Changing a nanobody against an F5/8 type C domain-containing protein

The target is an F5/8 type C domain-containing protein from Gammaproteobacteria: MIAFVIATTGQSHAGEVSIEAANFRNTGAEQWSVNTTLKHADTGWDHYADNWRIVDENGKVIGERVLQHPHVDEQPFTRSLSVNIPTSITTVFIEAHDKKHGWTSRRLKVDLNMAKDGRLTVRP

The starting nanobody, numbered sequentially like the target, is: QLQLVESGGGLVQAGGSMRLSCAASGSFSSGYSGWHRQAPGKQRELVAAILNGEIHYDDSVKGRFTISRDNTKNTVYLQMNSLKVEDTAVYYCARDSYSPYGEDYWGQGTQVTVSS

None of these binders has been made or assayed, so all structures and effects on binding are predictions.

Binder Tyr32 in CDR1 touches target Trp45, Gln68 and His69 and hydrogen-bonds to the Gln68 backbone. What does p.Tyr32Phe do? Predicted affinity is about the same, and the starting design remains the baseline. Phe32 keeps only the Gln68 and His69 contacts, suggesting that the hydroxyl adds little.

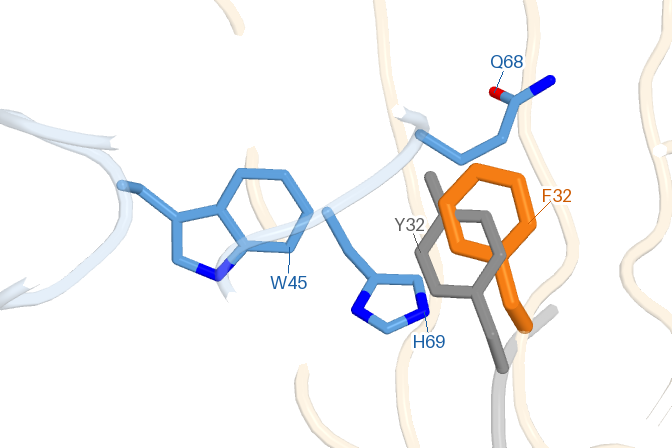
The change p.Tyr32Phe, with the old side chain gray, the new one orange and target Trp45, Gln68 and His69 blue. In every panel, a dashed line is a polar contact in that particular model; a bond that most other predictions lack is treated as absent in the text.

Binder Gly31 in CDR1 has no lasting contact, while Leu51 in CDR2 lies against target Trp45 and His69. How does p.Gly31Ala + p.Leu51Phe fare? It comes out ahead in the prediction and becomes the baseline. Ala31 stays out of contact, and Phe51 meets the same two target rings. Aromatic packing may outweigh the hydrogen bonds lost from binder Asp96 and Tyr105, though this round cannot separate the changes.

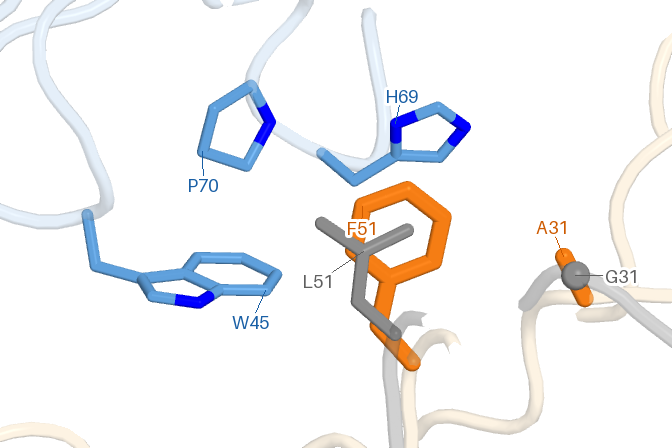
The changes p.Gly31Ala + p.Leu51Phe, with target Trp45, His69 and Pro70.

In the binder's CDR3, Arg95 grazes target Gln68, and Pro100 brushes target Thr78 and Arg79. What follows from p.Arg95Tyr + p.Pro100Asn? The predicted effect is negative, so the baseline stands. Tyr95 remains peripheral, while target Arg79 gains a hydrogen bond from the Asn100 backbone and a salt bridge from binder Asp96. These gains do not explain the decline; the old residues may help shape the loop.

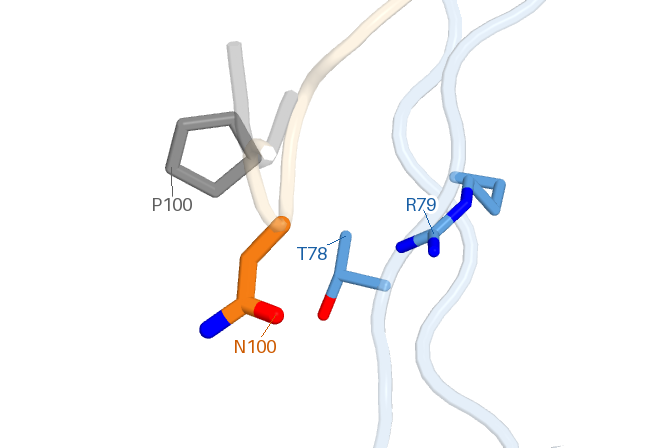
The change p.Pro100Asn, with target Thr78 and Arg79.

Binder Ser30 in CDR1 has no regular partner, and Gly102 in CDR3 only skims target Arg65 and Ser80. What about p.Ser30Leu + p.Gly102Pro? Predicted affinity is higher, and both changes join the baseline. Leu30 finds no partner, but Pro102 rests against target Arg79, and its backbone hydrogen-bonds to Arg65 and the Ser80 backbone. Binder Asp96 gains a salt bridge to target Arg65, and binder His36 a hydrogen bond to target Gln68, which loses some other contacts. Proline plausibly holds the loop in a shape suited to the target strand, although its share is not isolated.

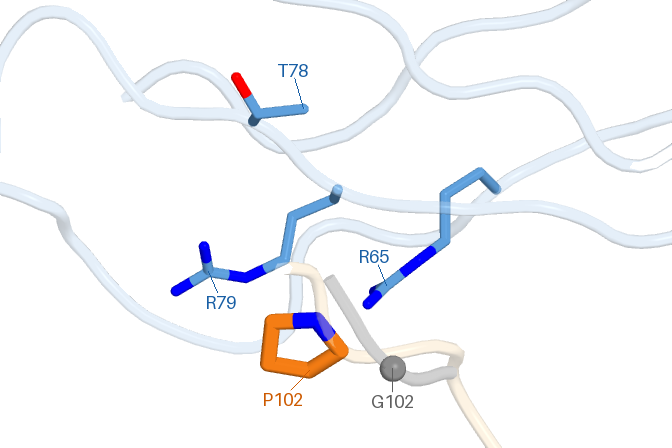
The change p.Gly102Pro, with target Arg65, Thr78 and Arg79.

Binder Tyr32 now touches target Gln68 and His69, while Glu103 in CDR3 lies along target Ser80 and Leu81 and hydrogen-bonds to Ser82. Where does p.Tyr32Leu + p.Glu103Pro land? It falls far behind in the prediction and is dropped. Leu32 keeps both partners, but Pro103 scarcely reaches the target, and binder Pro102 loses its backbone bond to target Ser80. Lacking both a polar side chain and a backbone NH, proline at 103 probably disrupts pairing with this strand.

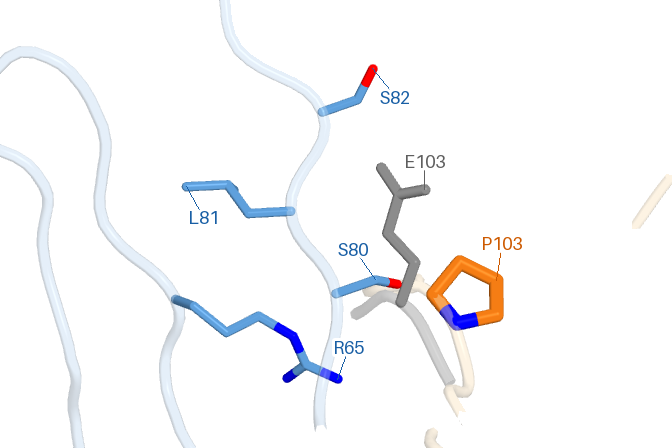
The change p.Glu103Pro, with target Arg65, Ser80, Leu81 and Ser82.

In the binder's CDR2, Ala49 just reaches target Trp45, and Phe51 covers Trp45 and His69. What happens with p.Ala49Ile + p.Phe51Ala? The pair is expected to reduce affinity and is not kept. Ile49 contacts target Trp45 and Gln68, while Ala51 retains only His69. Added bulk at 49 apparently cannot replace the ring at 51.

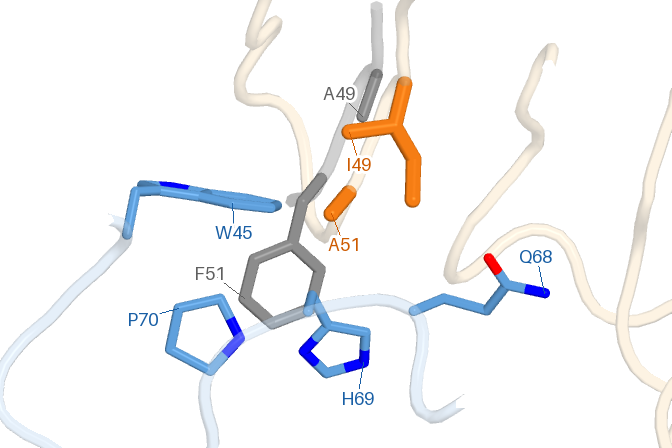
The changes p.Ala49Ile + p.Phe51Ala, with target Trp45, Gln68, His69 and Pro70.

Binder Arg95 sits at the edge of target Gln68, and binder Asp96 forms a salt bridge with target Arg65. How does p.Arg95Leu + p.Asp96Met compare? Predicted affinity is much lower, leaving the baseline intact. The binder shifts its pose, with Leu95 still marginal and Met96 against target His69. Losing the salt bridge is a likely cost, but removing two neighboring charges could also reshape CDR3.

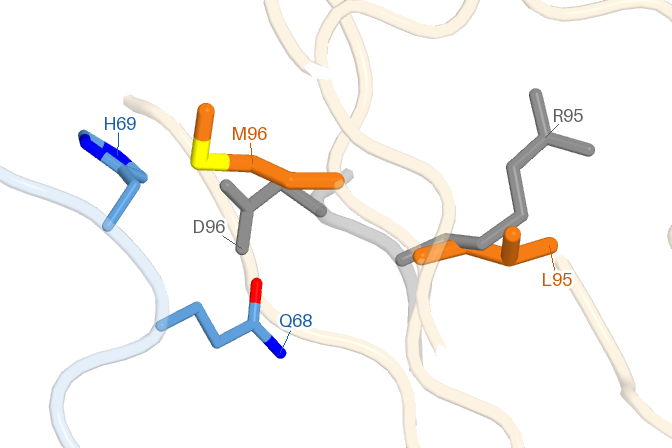
The changes p.Arg95Leu + p.Asp96Met, with the old binder laid onto the new pose beside target Gln68 and His69.

What does p.Phe51Thr alone do to the binder, whose Phe51 lies against target Trp45 and His69? The predicted effect is strongly negative, so phenylalanine stays. Thr51 makes no persistent contact, and binder Asp96 trades target Arg65 for His69 and Arg79. Threonine is probably too short and polar to cover the two rings.

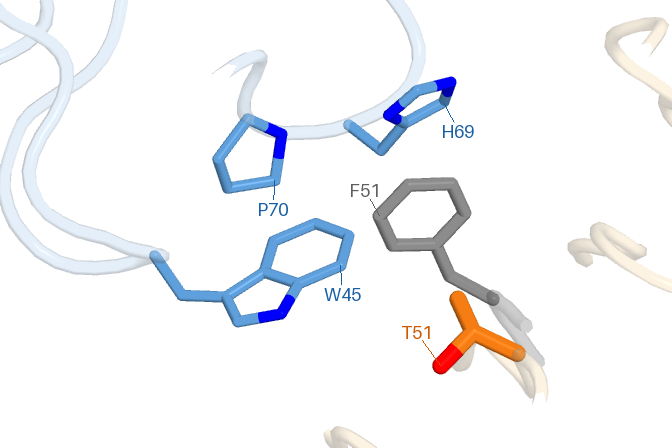
The change p.Phe51Thr, with target Trp45, His69 and Pro70.

Binder Tyr101 in CDR3 touches target Thr78 and bonds through its backbone to Ser80, while binder Glu103 spans target Ser80 to Ser82. What comes of p.Tyr101Leu + p.Glu103Asp? The variant is far inferior by the score and is set aside. Leu101 disengages, and Asp103 leaves target Ser82 for a salt bridge with Arg65 and a hydrogen bond with Ser80. Arg65 in turn loses binder Asp96 and Pro102. The shorter acid may compete for this arginine, though the missing aromatic ring could matter as much.

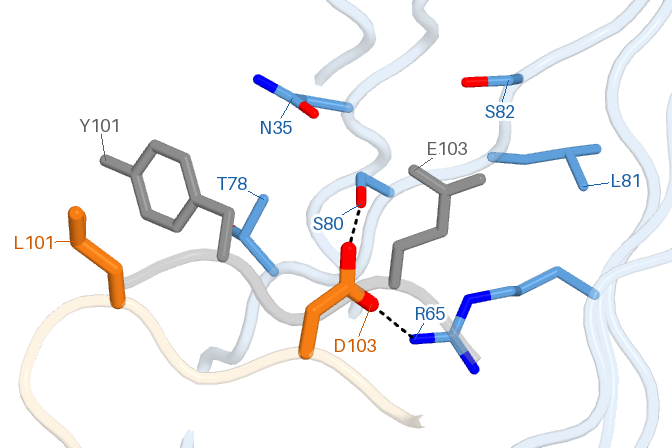
The changes p.Tyr101Leu + p.Glu103Asp, with target Asn35, Arg65, Thr78 and Ser80 to Ser82.

Binder Phe51 meets target Trp45 and His69, as the original leucine did. What is the effect of p.Phe51Leu? Predicted affinity is lower, and the baseline holds. Leu51 touches both rings and also target Pro70, while the binder loses its His36 hydrogen bond and Asp96 salt bridge and gains others. This single change shows a computed preference for phenylalanine, perhaps because a flat face fits the rings more closely than a branched chain.

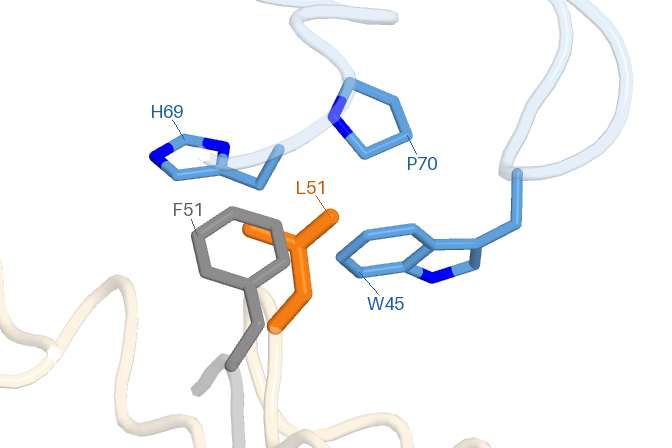
The change p.Phe51Leu, with target Trp45, His69 and Pro70.

With binder Asp96 paired to target Arg65, and binder Tyr101 engaging target Thr78 and Ser80, how does p.Asp96Gln + p.Tyr101Met do? It is expected to reduce affinity sharply and is discarded. Gln96 hydrogen-bonds to target His69, Met101 has no stable partner, and binder Pro102 loses its backbone bonds to the target. The charge, the ring or both may be needed to seat CDR3.

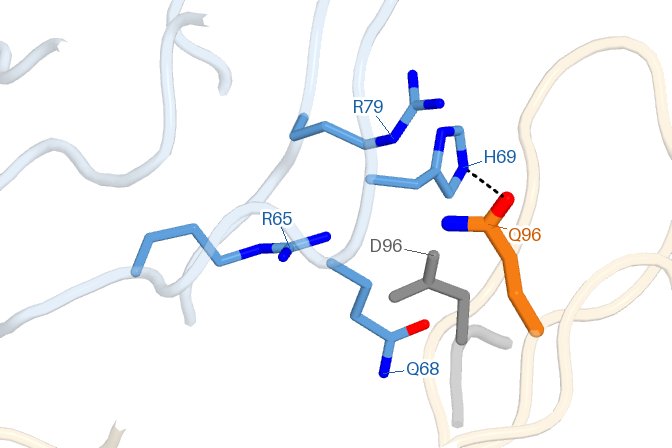
The change p.Asp96Gln, with target Arg65, Gln68, His69 and Arg79.

Binder Phe51 covers target Trp45 and His69, and binder Glu103 runs along target Ser80 to Ser82. What does p.Phe51His + p.Glu103Val bring? It comes out far behind in the prediction, and neither change is kept. His51 hydrogen-bonds to target His69 but leaves Trp45, and Val103 touches only target Ser80. Valine's side chain cannot replace glutamate's hydrogen bonds, so both sites may suffer.

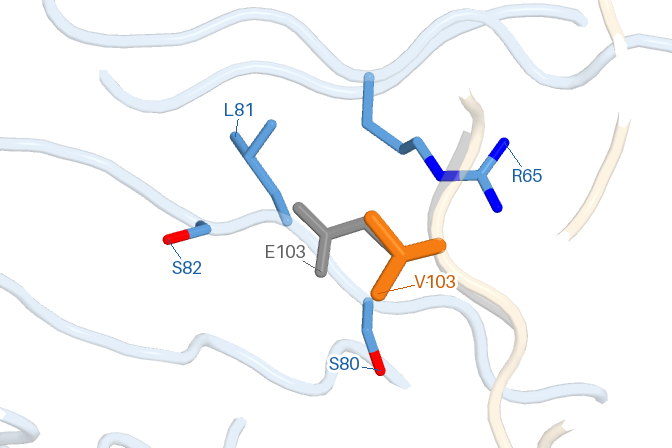
The change p.Glu103Val, with target Arg65, Ser80, Leu81 and Ser82.

Binder Ile55 in CDR2 makes no sustained contact with the target. How does p.Ile55Thr turn out? It is expected to enhance affinity and enters the baseline. Thr55 is likewise out of contact, so the contacts offer no explanation. An indirect effect on CDR2, which carries binder Phe51 and His56, is possible.

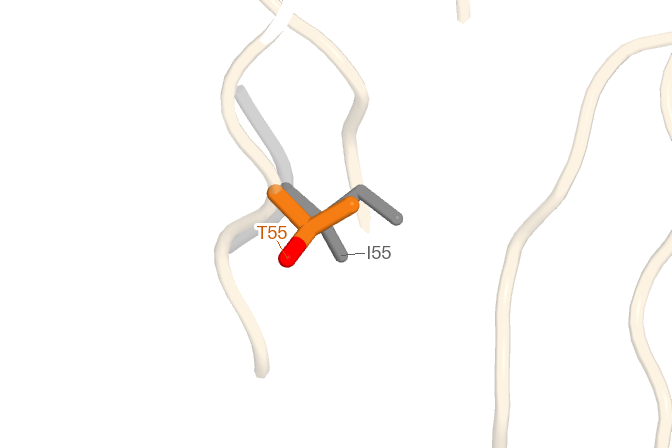
The change p.Ile55Thr, with no target residue near enough to draw.

Binder Tyr32 leans on target Gln68 and His69, while binder Pro102 touches target Arg79 and bonds to Arg65 and Ser80. What results from p.Tyr32Asn + p.Pro102Gly? Predicted affinity is far lower, so the baseline is unchanged. Asn32 loses hold of the target, and Gly102 keeps the backbone bonds but not the Arg79 contact. Reduced packing and a looser loop are both plausible causes.

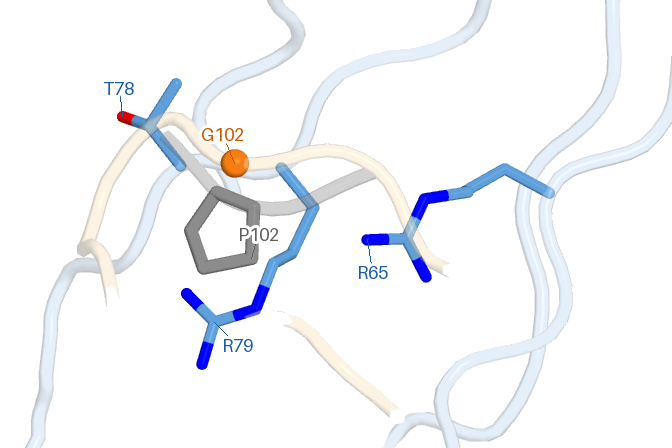
The change p.Pro102Gly, with target Arg65, Thr78 and Arg79.

Binder Ala49 and Phe51 both contact target Trp45, and Phe51 also meets target His69. What if each gains a hydroxyl through p.Ala49Ser + p.Phe51Tyr? The pair is much inferior by the score and is left out. Ser49 hardly reaches Trp45, and Tyr51 keeps only His69. The tryptophan seems to favor nonpolar neighbors.

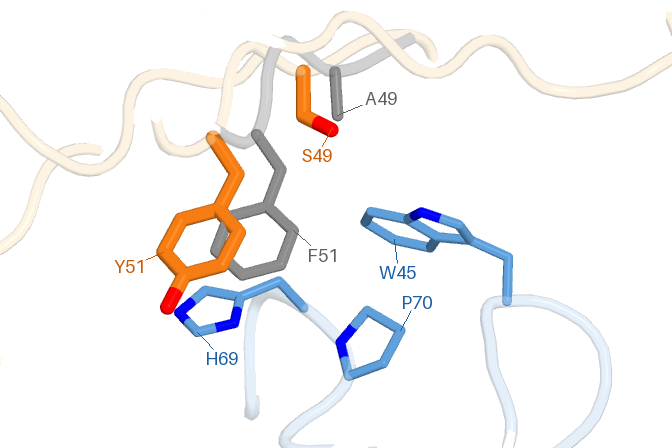
The changes p.Ala49Ser + p.Phe51Tyr, with target Trp45, His69 and Pro70.

Binder Phe51 rests on target Trp45 and His69, and binder Tyr101 on target Asn35 and Thr78, with a backbone bond to Ser80. How does p.Phe51His + p.Tyr101Arg fare? The predicted effect is large and negative, and the baseline stays. His51 touches target Trp45, His69 and Pro70 and hydrogen-bonds to His69, but Arg101 finds no lasting partner and binder Asp96 loses its salt bridge. As with leucine and methionine at 101, losing tyrosine may unseat the loop, though it is never changed alone.

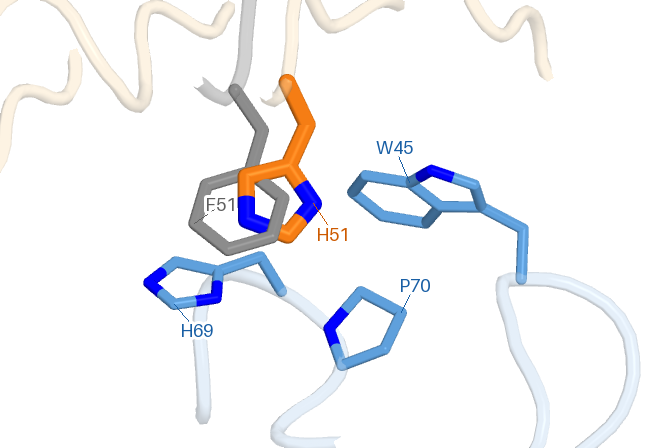
The change p.Phe51His, with target Trp45, His69 and Pro70.

Given binder Phe51 against target Trp45 and His69, and binder Pro102 engaging target Arg65, Arg79 and Ser80, what does p.Phe51Tyr + p.Pro102Gly do? Predicted affinity is much lower, and the pair is dropped. Tyr51 keeps both rings and adds a hydrogen bond to His69, whereas Gly102 retains only its bond to Arg65, and binder Asp96 loses its salt bridge. The new bond apparently cannot offset a more flexible CDR3, a more polar ring at 51, or both.

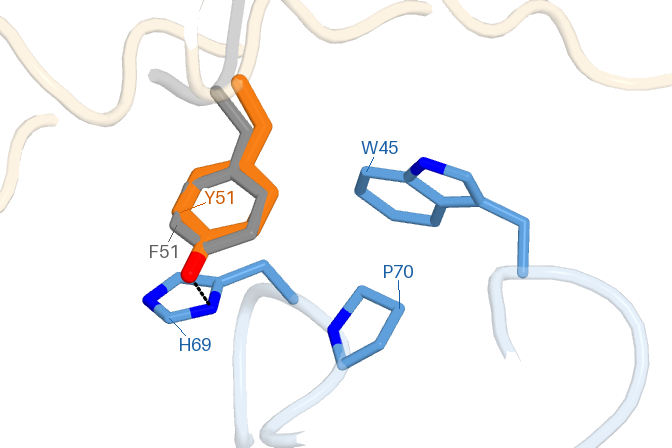
The change p.Phe51Tyr, with target Trp45, His69 and Pro70.

The best design overall carries p.Ser30Leu + p.Gly31Ala + p.Leu51Phe + p.Ile55Thr + p.Gly102Pro. It comes out far ahead of the start in the prediction, with a confidently modelled interface, and its sequence is: QLQLVESGGGLVQAGGSMRLSCAASGSFSLAYSGWHRQAPGKQRELVAAIFNGETHYDDSVKGRFTISRDNTKNTVYLQMNSLKVEDTAVYYCARDSYSPYPEDYWGQGTQVTVSS

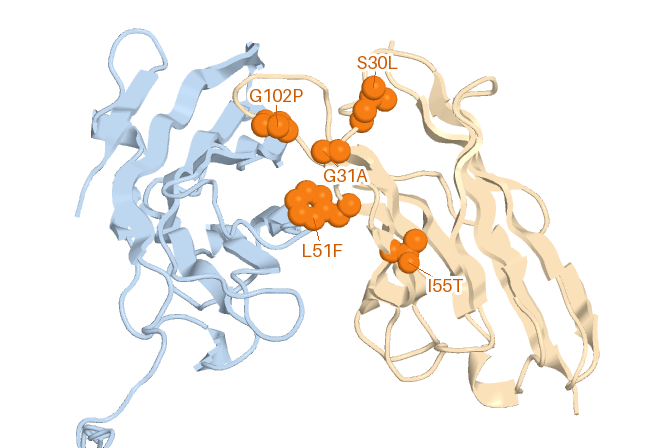
The final complex, with the target pale blue, the binder pale orange and side chains that differ from the start as orange spheres.

Over the target's Trp45, Gln68 and His69, the predictions favor a largely nonpolar, aromatic surface. Binder Phe51 is preferred to leucine or threonine, and Leu46, Ala49 and His56 complete the packing around the tryptophan. Tyrosine and phenylalanine serve about equally at binder position 32, while the framework supplies His36 to target Gln68 and Trp106 to target Val66.

Along the target strand from Thr78 to Ser82, they favor binder Tyr101 for packing, a rigid Pro102 for backbone pairing and Glu103 for its reach to Ser82. The binder's acidic Asp96 and Asp104 complement target Arg65. The predictions argue against small or more polar residues at 51, removing the charge at 96, and replacing residues 101 to 103, although much of that evidence comes from paired changes. An added hydrogen bond does not reliably raise predicted affinity, while a change outside the contacts, such as threonine at binder position 55, can.